User: How can a minibinder cover a helical surface where oily side chains lie among charged ones? The target is a helix-turn-helix transcriptional regulator from Eubacteriales.

Target: MIDRILNLMKMRKVNGKQLTEKLELSNSAITDWKKGKAKPSTEAVIKLADYFGVTTDYILLGKEPAVTAEPQLTENEKEILELLHRFDERTQLKFLGRVEAIAMEMADYAAHKTPKSAAN

Starting binder: SREAIIKMLSVIAKMLKPYLVSEELAKSHLKEVKKNPEKYINIFRSYGFSEFEAKLGLDLYLFAIELFKDQFRKERKAKNN

In silico complex, binder last:
């Protein structure tokens, strides 16, 4: 929570004094949150969200603004799913079985050809 | 690796998309790919695959085209009922 608040302050070039004055918070509020002595109150979270133009869920939980409830897919994953949806279910199983075999061959090739020092 | 297979699949999806229209187009494309394997190996190579991996990518691409060709044929037969 506090790390997101600090990052928003940095991005908007707002210091702790400016923020606490504008939102009518104690002068030590930011410091107390950083040290874990207190958590921002519900009122403070609402004021912070409104001031920075983000949701309270972003401040509280780290949910991305305008993020759907669905997991996000990479561009590659979206393209692959589009292809798979063109197959019927039986054909998908055939294709994925071949993909698994290909992936195993690629992994075996990498183990013999490429040094493992470049792991991850 | 997992990243490599995902990348290979995305390349296949991009290349195959224009040909997912009919049995005739899938058959024609299959013939063209079989006639010109180096062209498609070089496409995989341009994405950073080794020659070995690019040949596997071509094999998987040919298999995908065959599956679509067969699926279009089955769909046509089902419509005749």
């Amino acid at each position: 929570m506090i790390d997101r608040i600090l990052n928003l302050m940095k991005m908007r070039k707002v210091n702790g004094k400016q923020l606490t004055e504008k939102l009518e918070l104690s002068n030590s509020a930011i410091t107390d949150w950083k040290k874990g002595k207190a958590k921002p109150s519900t009122e403070a979270v609402i004021k912070l969200a409104d001031y920075f133009g983000v949701t309270t869920d972003y401040i509280l939980l780290g949910k991305e603004p305008a993020v759907t409830a669905e997991p996000q897919l990479t561009e590659n994953e979206k393209e692959i799913l589009e292809l798979l949806h063109r197959f019927d279910e039986r054909t998908q199983l055939k294709f994925l079985g071949r993909v698994e075999a290909i992936a195993m061959e690629m992994a075996d090739y990498a183990a013999h050809k490429t040094p493992k020092s470049a792991a991850n | 690796s997992r990243e490599a297979i995902i990348k290979m699949l995305s390349v296949i999806a991009k290349m195959l998309k224009p040909y997912l229209v009919s049995e005739e187009l899938a058959k024609s494309h299959l013939k063209e790919v079989k006639k010109n394997p180096e062209k498609y190996i070089n496409i995989f190579r341009s994405y950073g695959f080794s020659e070995f991996e690019a040949k596997l990518g071509l094999d998987l691409y040919l298999f995908a085209i065959e599956l679509f060709k067969d699926q279009f044929r089955k769909e046509r037969k089902a419509k005749n009922n």

Advisor: It has to bury nonpolar surface while leaving charges access to water or a partner. The starting binder approaches mainly with helices 1 and 4. All structures and binding outcomes here come from computation, not measurement.

User: The first candidate is F52L/F68E. Binder F52 rests on target Y109, and binder F68 on target L83, R86 and F87. What happens?

Advisor: It comes out behind in the prediction, so the start remains the working design. L52 still meets target Y109, while E68 forms a salt bridge with target R86 but leaves L83. A carboxylate may suit this partly oily spot poorly, though either mutation could be responsible.

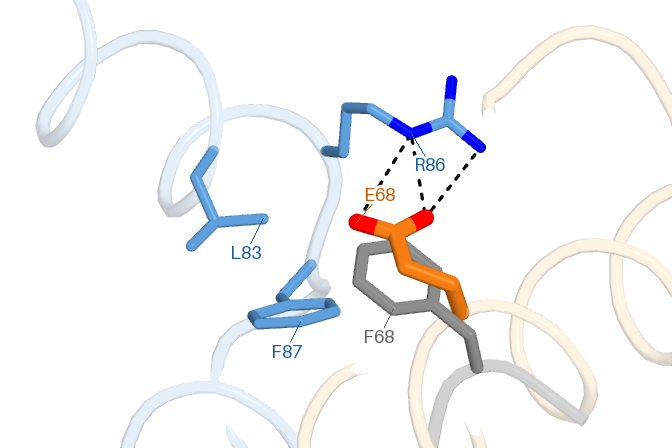
F68E beside target L83, R86 and F87, with the old side chain gray, the new one orange and target residues blue. These views use one predicted model apiece and draw its polar contacts as dashes; some don't hold up in repeat predictions, and the text doesn't count them.

User: What about A13T/F52I/L60V? Binder A13 touches target E79 and L83, F52 meets target Y109, and L60 spans target F95, R98, V99 and I102.

Advisor: The modelled interface deteriorates sharply. T13 and I52 keep the old partners, but V60 no longer reaches target R98 or V99. Shortening this central side chain is a plausible cause, though it is not isolated.

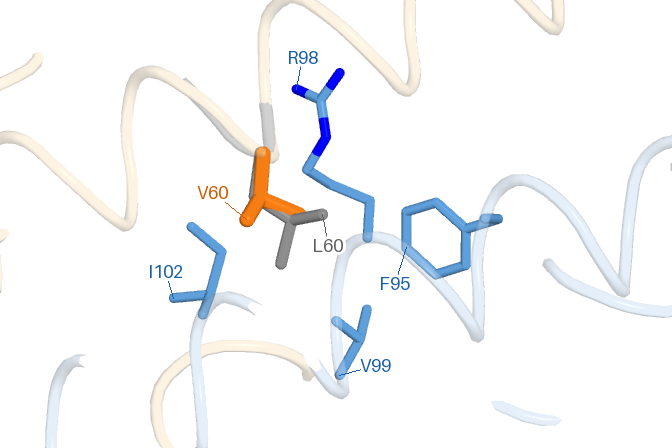
L60V with target F95, R98, V99 and I102, the old binder overlaid on the new pose.

User: And I12P/A64Q? Binder I12 grazes target L83, and A64 lies against target F95.

Advisor: The pair is predicted to be very damaging. P12 has no lasting target contact, and Q64 stays on target F95. Proline may disrupt helix 1, since it cannot donate a backbone hydrogen bond, and glutamine may be too large or polar for its place.

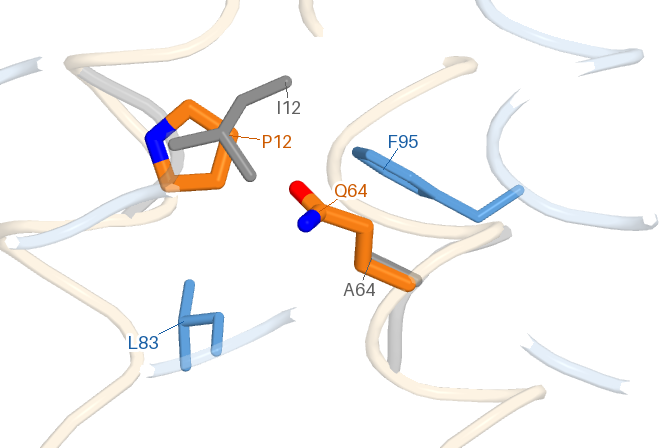
A64Q and I12P with target L83 and F95, the old binder overlaid on the new pose.

User: K14E/L60Y changes a lysine touching target E79 and the leucine spanning target F95, R98, V99 and I102. How does it fare?

Advisor: It comes out far behind in the prediction. Y60 keeps those neighbors and hydrogen-bonds to the target F95 backbone, but binder L56 and F63 lose some packing. E14 hardly reaches target E79. Crowding by the ring and repulsion between the acids could both contribute.

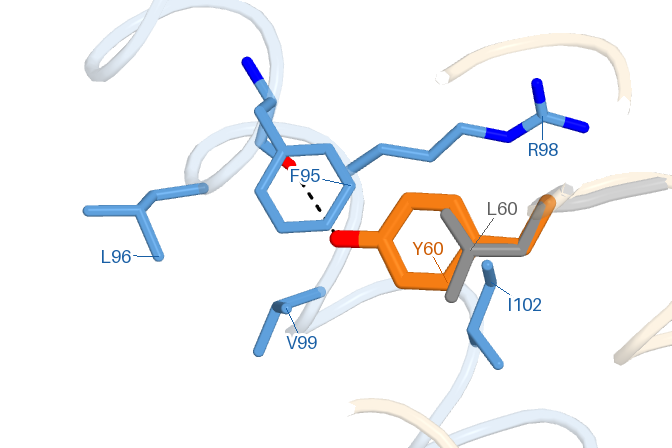
L60Y among target F95, L96, R98, V99 and I102.

User: What of S10A/L20I? Binder S10 touches target N76 and I80, hydrogen-bonding to N76. Binder loop residue L20 meets target R86 through packing and a backbone hydrogen bond.

Advisor: This is predicted to be advantageous and becomes the working design. A10 keeps the packing without the hydrogen bond, and I20 holds target R86 as leucine does. The contacts do not explain the gain, although alanine's preference for helices might help.

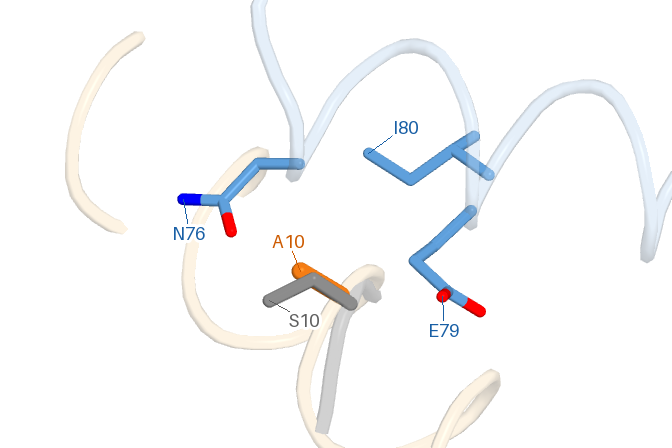
S10A near target N76, E79 and I80.

User: From there, R2P/I5M/I20L? Binder R2 has no stable target partner, I5 touches target V99 and A103, and I20 holds target R86.

Advisor: The set is predicted to be tolerated, with no real change, and is not kept. M5 also reaches target I102, P2 stays out of contact, and L20 preserves the loop's interactions. An added contact need not mean an advantage.

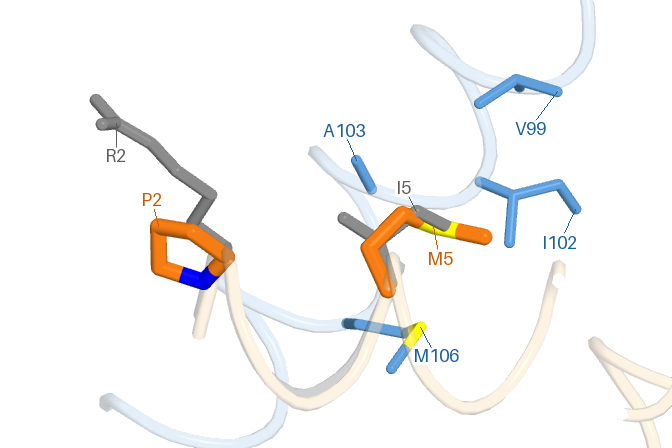
I5M and R2P with target V99, I102, A103 and M106.

User: How about M8I/L56I? Binder M8 lies on target M106, and L56 on target I102 and E105.

Advisor: It is computed to be unfavorable. I8 only brushes target M106, I56 trades target E105 for M106, and binder I5 leaves target V99 and A103. Isoleucine branches close to the backbone, which may unsettle this packing.

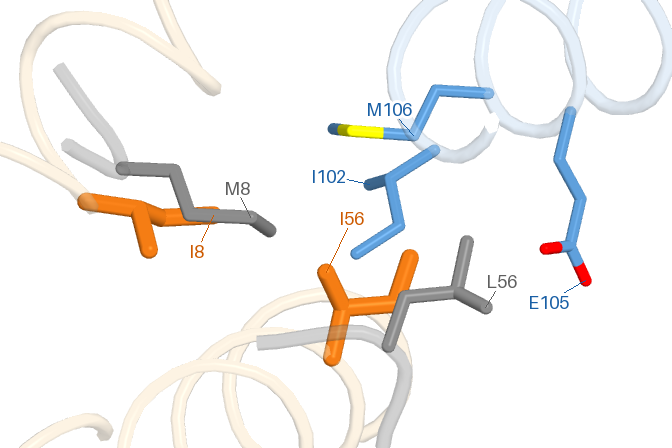
L56I and M8I with target I102, E105 and M106.

User: Consider A64V/L67A/F68I. Binder A64 touches target F95, L67 sits among target F87, T91, K94 and F95, and F68 covers target L83, R86 and F87.

Advisor: Here the modelled interface deteriorates greatly. V64 adds target L83, but A67 and I68 retain only target F87, and binder Q71 loses its hold on target D88. Lost bulk probably leaves this stretch of helix 4 underpacked.

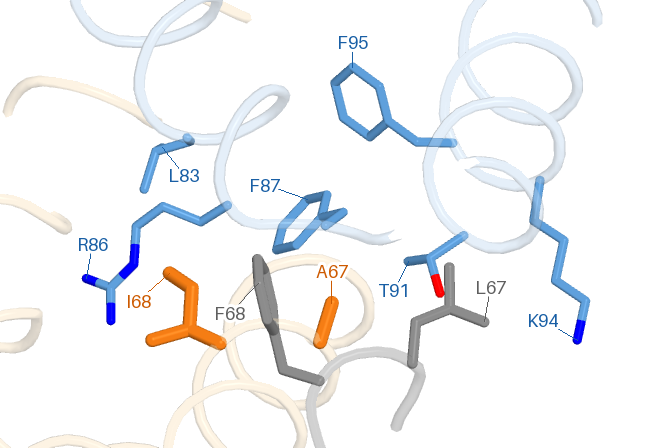
L67A and F68I with target L83, R86, F87, T91, K94 and F95.

User: And V21A/F52Y/L67V? Binder V21 skims target R86, F52 meets target Y109, and L67 nestles among target F87, T91, K94 and F95.

Advisor: This candidate is computed to be strongly unfavorable. A21 makes no steady contact, Y52 stays on target Y109, and V67 keeps target F87 and T91 but loses K94 and F95. As with alanine, insufficient reach at 67 is a likely contributor.

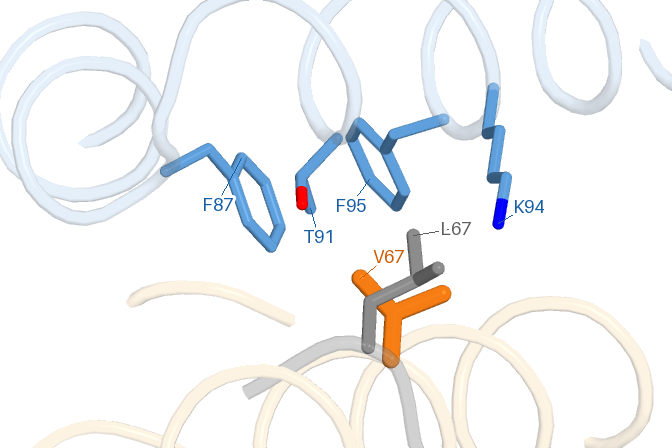
L67V beside target F87, T91, K94 and F95.

User: What happens with L16F/E53S/F68Y? Binder L16 grazes target L83, E53 rests on target M106, and F68 covers target L83, R86 and F87.

Advisor: The trio comes out behind in the prediction. F16 settles against target L83, while S53 scarcely reaches target M106. Y68 hydrogen-bonds to target R86 but loses its packing, and binder I20 and Q71 lose their hydrogen bonds to that arginine. The hydroxyl may disturb more than it adds.

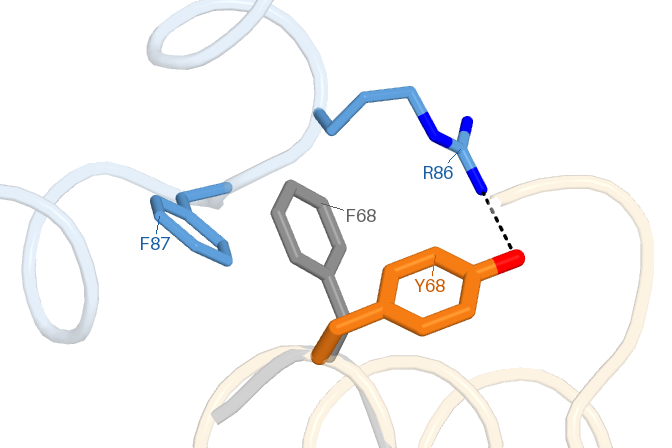
F68Y with target R86 and F87, the old binder overlaid on the new pose.

User: What does I20M/F63Y/L67F do? Binder I20 holds target R86, F63 lies along target K94, F95 and R98, and L67 adjoins it on target F87, T91, K94 and F95.

Advisor: It is predicted to be severely damaging. M20 keeps only the backbone hydrogen bond, Y63 touches only target R98, and F67 also loses target F95. Larger side chains cover less here, suggesting that shape matters as well as size.

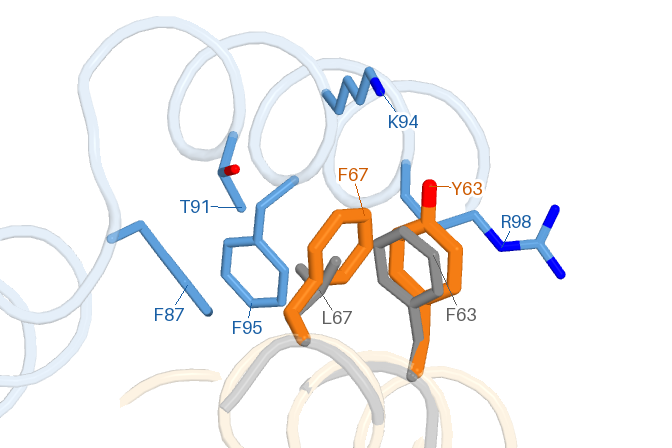
L67F and F63Y with target F87, T91, K94, F95 and R98, the old binder overlaid on the new pose.

User: And F52Q/L56Y? Binder F52 leans on target Y109, and L56 on target I102 and E105.

Advisor: The modelled interface deteriorates. Q52 still meets target Y109, and Y56 adds target M106 to the old partners, while binder I5 slips off target V99. Losing the ring at 52 or crowding at 56 could matter, but the contacts leave the cause open.

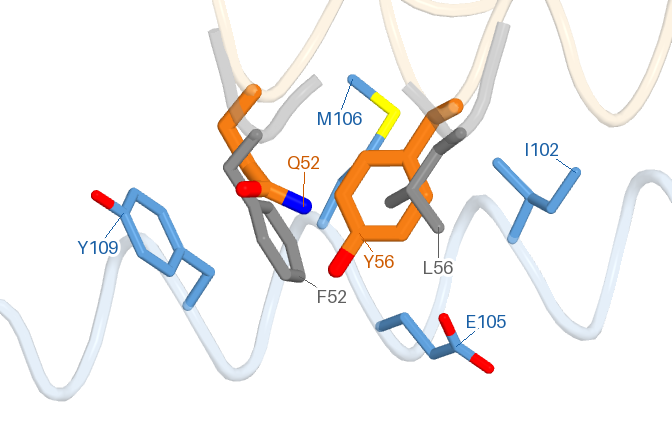
L56Y and F52Q with target I102, E105, M106 and Y109.

User: How about S50D/F68M/K74R? Binder loop residue S50 touches target Y109, F68 covers target L83, R86 and F87, and K74 lies near the like charge of target K94.

Advisor: This candidate comes out ahead in the prediction and becomes the working design. D50 hydrogen-bonds to target Y109 and forms a salt bridge with target K113. R74 pairs with target D88 and hydrogen-bonds to target T91, despite lying against target R90. M68 keeps only target F87. New charge pairs at both ends of helix 4 may outweigh the lost packing, though no single mutation can take the credit.

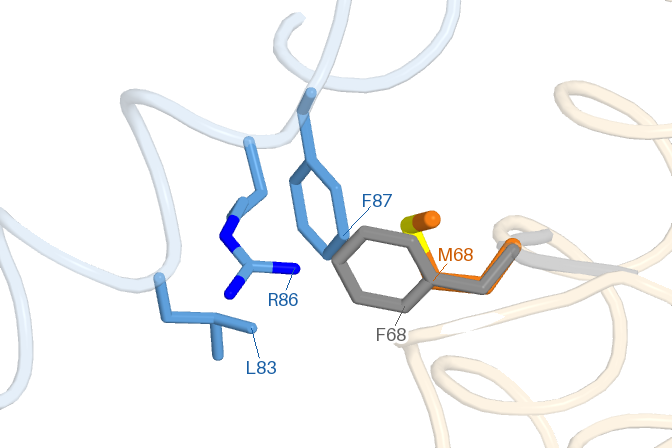
F68M beside target L83, R86 and F87.

User: From there, A4K/K14R? Binder A4 just brushes target M106, and K14 touches target E79.

Advisor: The pair is predicted to be tolerated, without a gain, and is not kept. K4 lies on target M106, while R14 forms a salt bridge with target E79 and a hydrogen bond to target N76. Competition from water may limit what these bonds are worth.

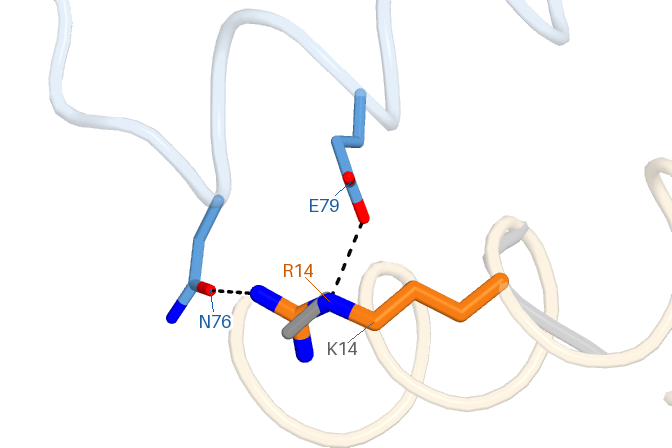
K14R with target N76 and E79.

User: What of I20K/F52Q/E75D? Binder I20 rests on target R86, F52 on target Y109, and E75 has no lasting target contact.

Advisor: These mutations are computed to be highly unfavorable together. K20 makes a backbone hydrogen bond with target R86 but brings a positive charge beside it. Q52 stays on target Y109, which binder D50 and E53 both lose, and D75 remains unengaged. Repulsion and a loosened patch around that tyrosine are both plausible causes.

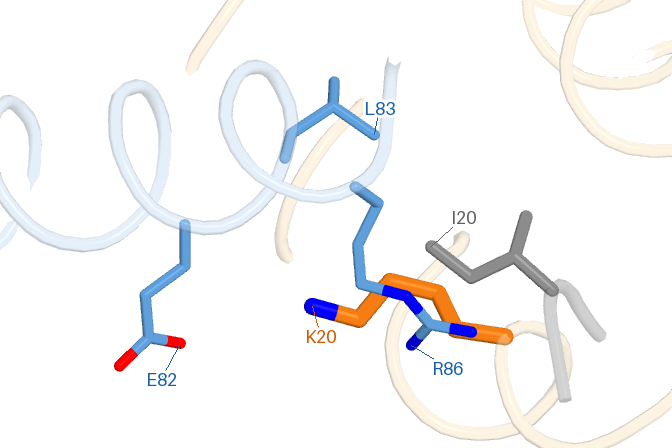
I20K near target E82, L83 and R86.

User: And L9I/I20Y/L56K? Binder L9 sits among target I80, F95 and V99, I20 meets target R86, and L56 touches target I102 and E105.

Advisor: It comes out level in the prediction, so the working design stands. I9 keeps the same partners, Y20 extends onto target L83 and F87, and K56 gives up target I102 while forming a salt bridge with target E105. Binder M68 loses target F87. Gains and losses may cancel.

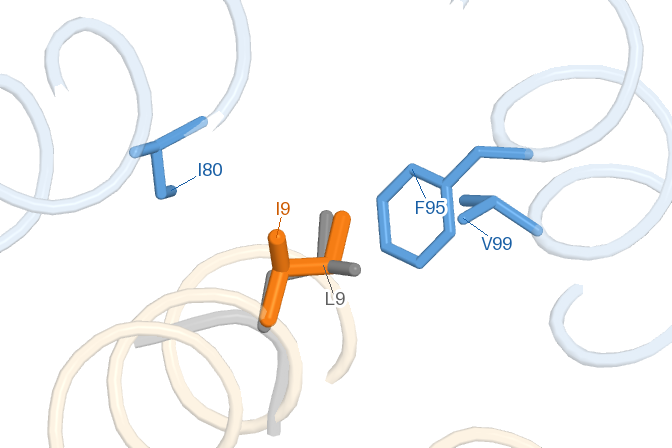
L9I among target I80, F95 and V99.

User: How does K7I/E53K fare? Binder K7 skims target N76, and E53 now lies against target Y109.

Advisor: The modelled interface holds steady, and neither mutation is carried forward. I7 also only skims target N76, and K53 shifts to target M106. The sign of the charge at 53 seems to matter little.

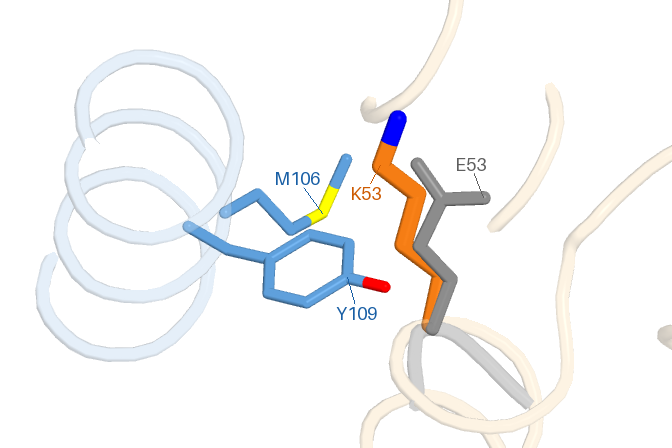
E53K with target M106 and Y109.

User: Which design is best overall?

Advisor: The one carrying S10A/L20I/S50D/F68M/K74R. It comes out far ahead of the start in the prediction, with a confidently modelled interface.

Final binder: SREAIIKMLAVIAKMLKPYIVSEELAKSHLKEVKKNPEKYINIFRSYGFDEFEAKLGLDLYLFAIELMKDQFRRERKAKNN

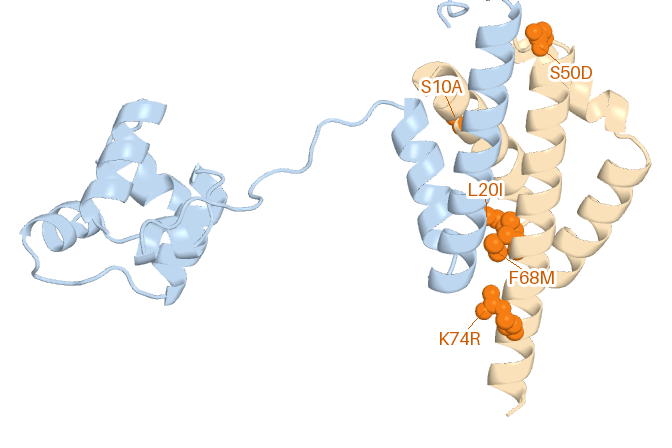
The whole final complex, target pale blue and binder pale orange, with side chains that differ from the start as orange spheres.

User: So what does this target want from a binder?

Advisor: The predictions favor a nonpolar core around target F95, V99 and I102, supplied by binder I5, L9, L56, L60, F63, A64 and L67. Leucine appears especially suited to 60 and 67: every candidate replacing either falls far behind, although always with other mutations. They also favor keeping binder F52 on target Y109 and a hydrophobic residue at 20 against target R86.

At the edges, they favor complementary polar groups: binder D50 toward target Y109 and K113, and binder Q71 and R74 toward target D88 and T91. Methionine is accommodated at 68, and binder positions 5, 9 and 53 allow some variation.

As inferences from combined mutations, the predictions argue against proline within helix 1, shorter or aromatic side chains at 60 and 67, added bulk at 64, an acid at 14 facing target E79, and lysine at 20 facing target R86.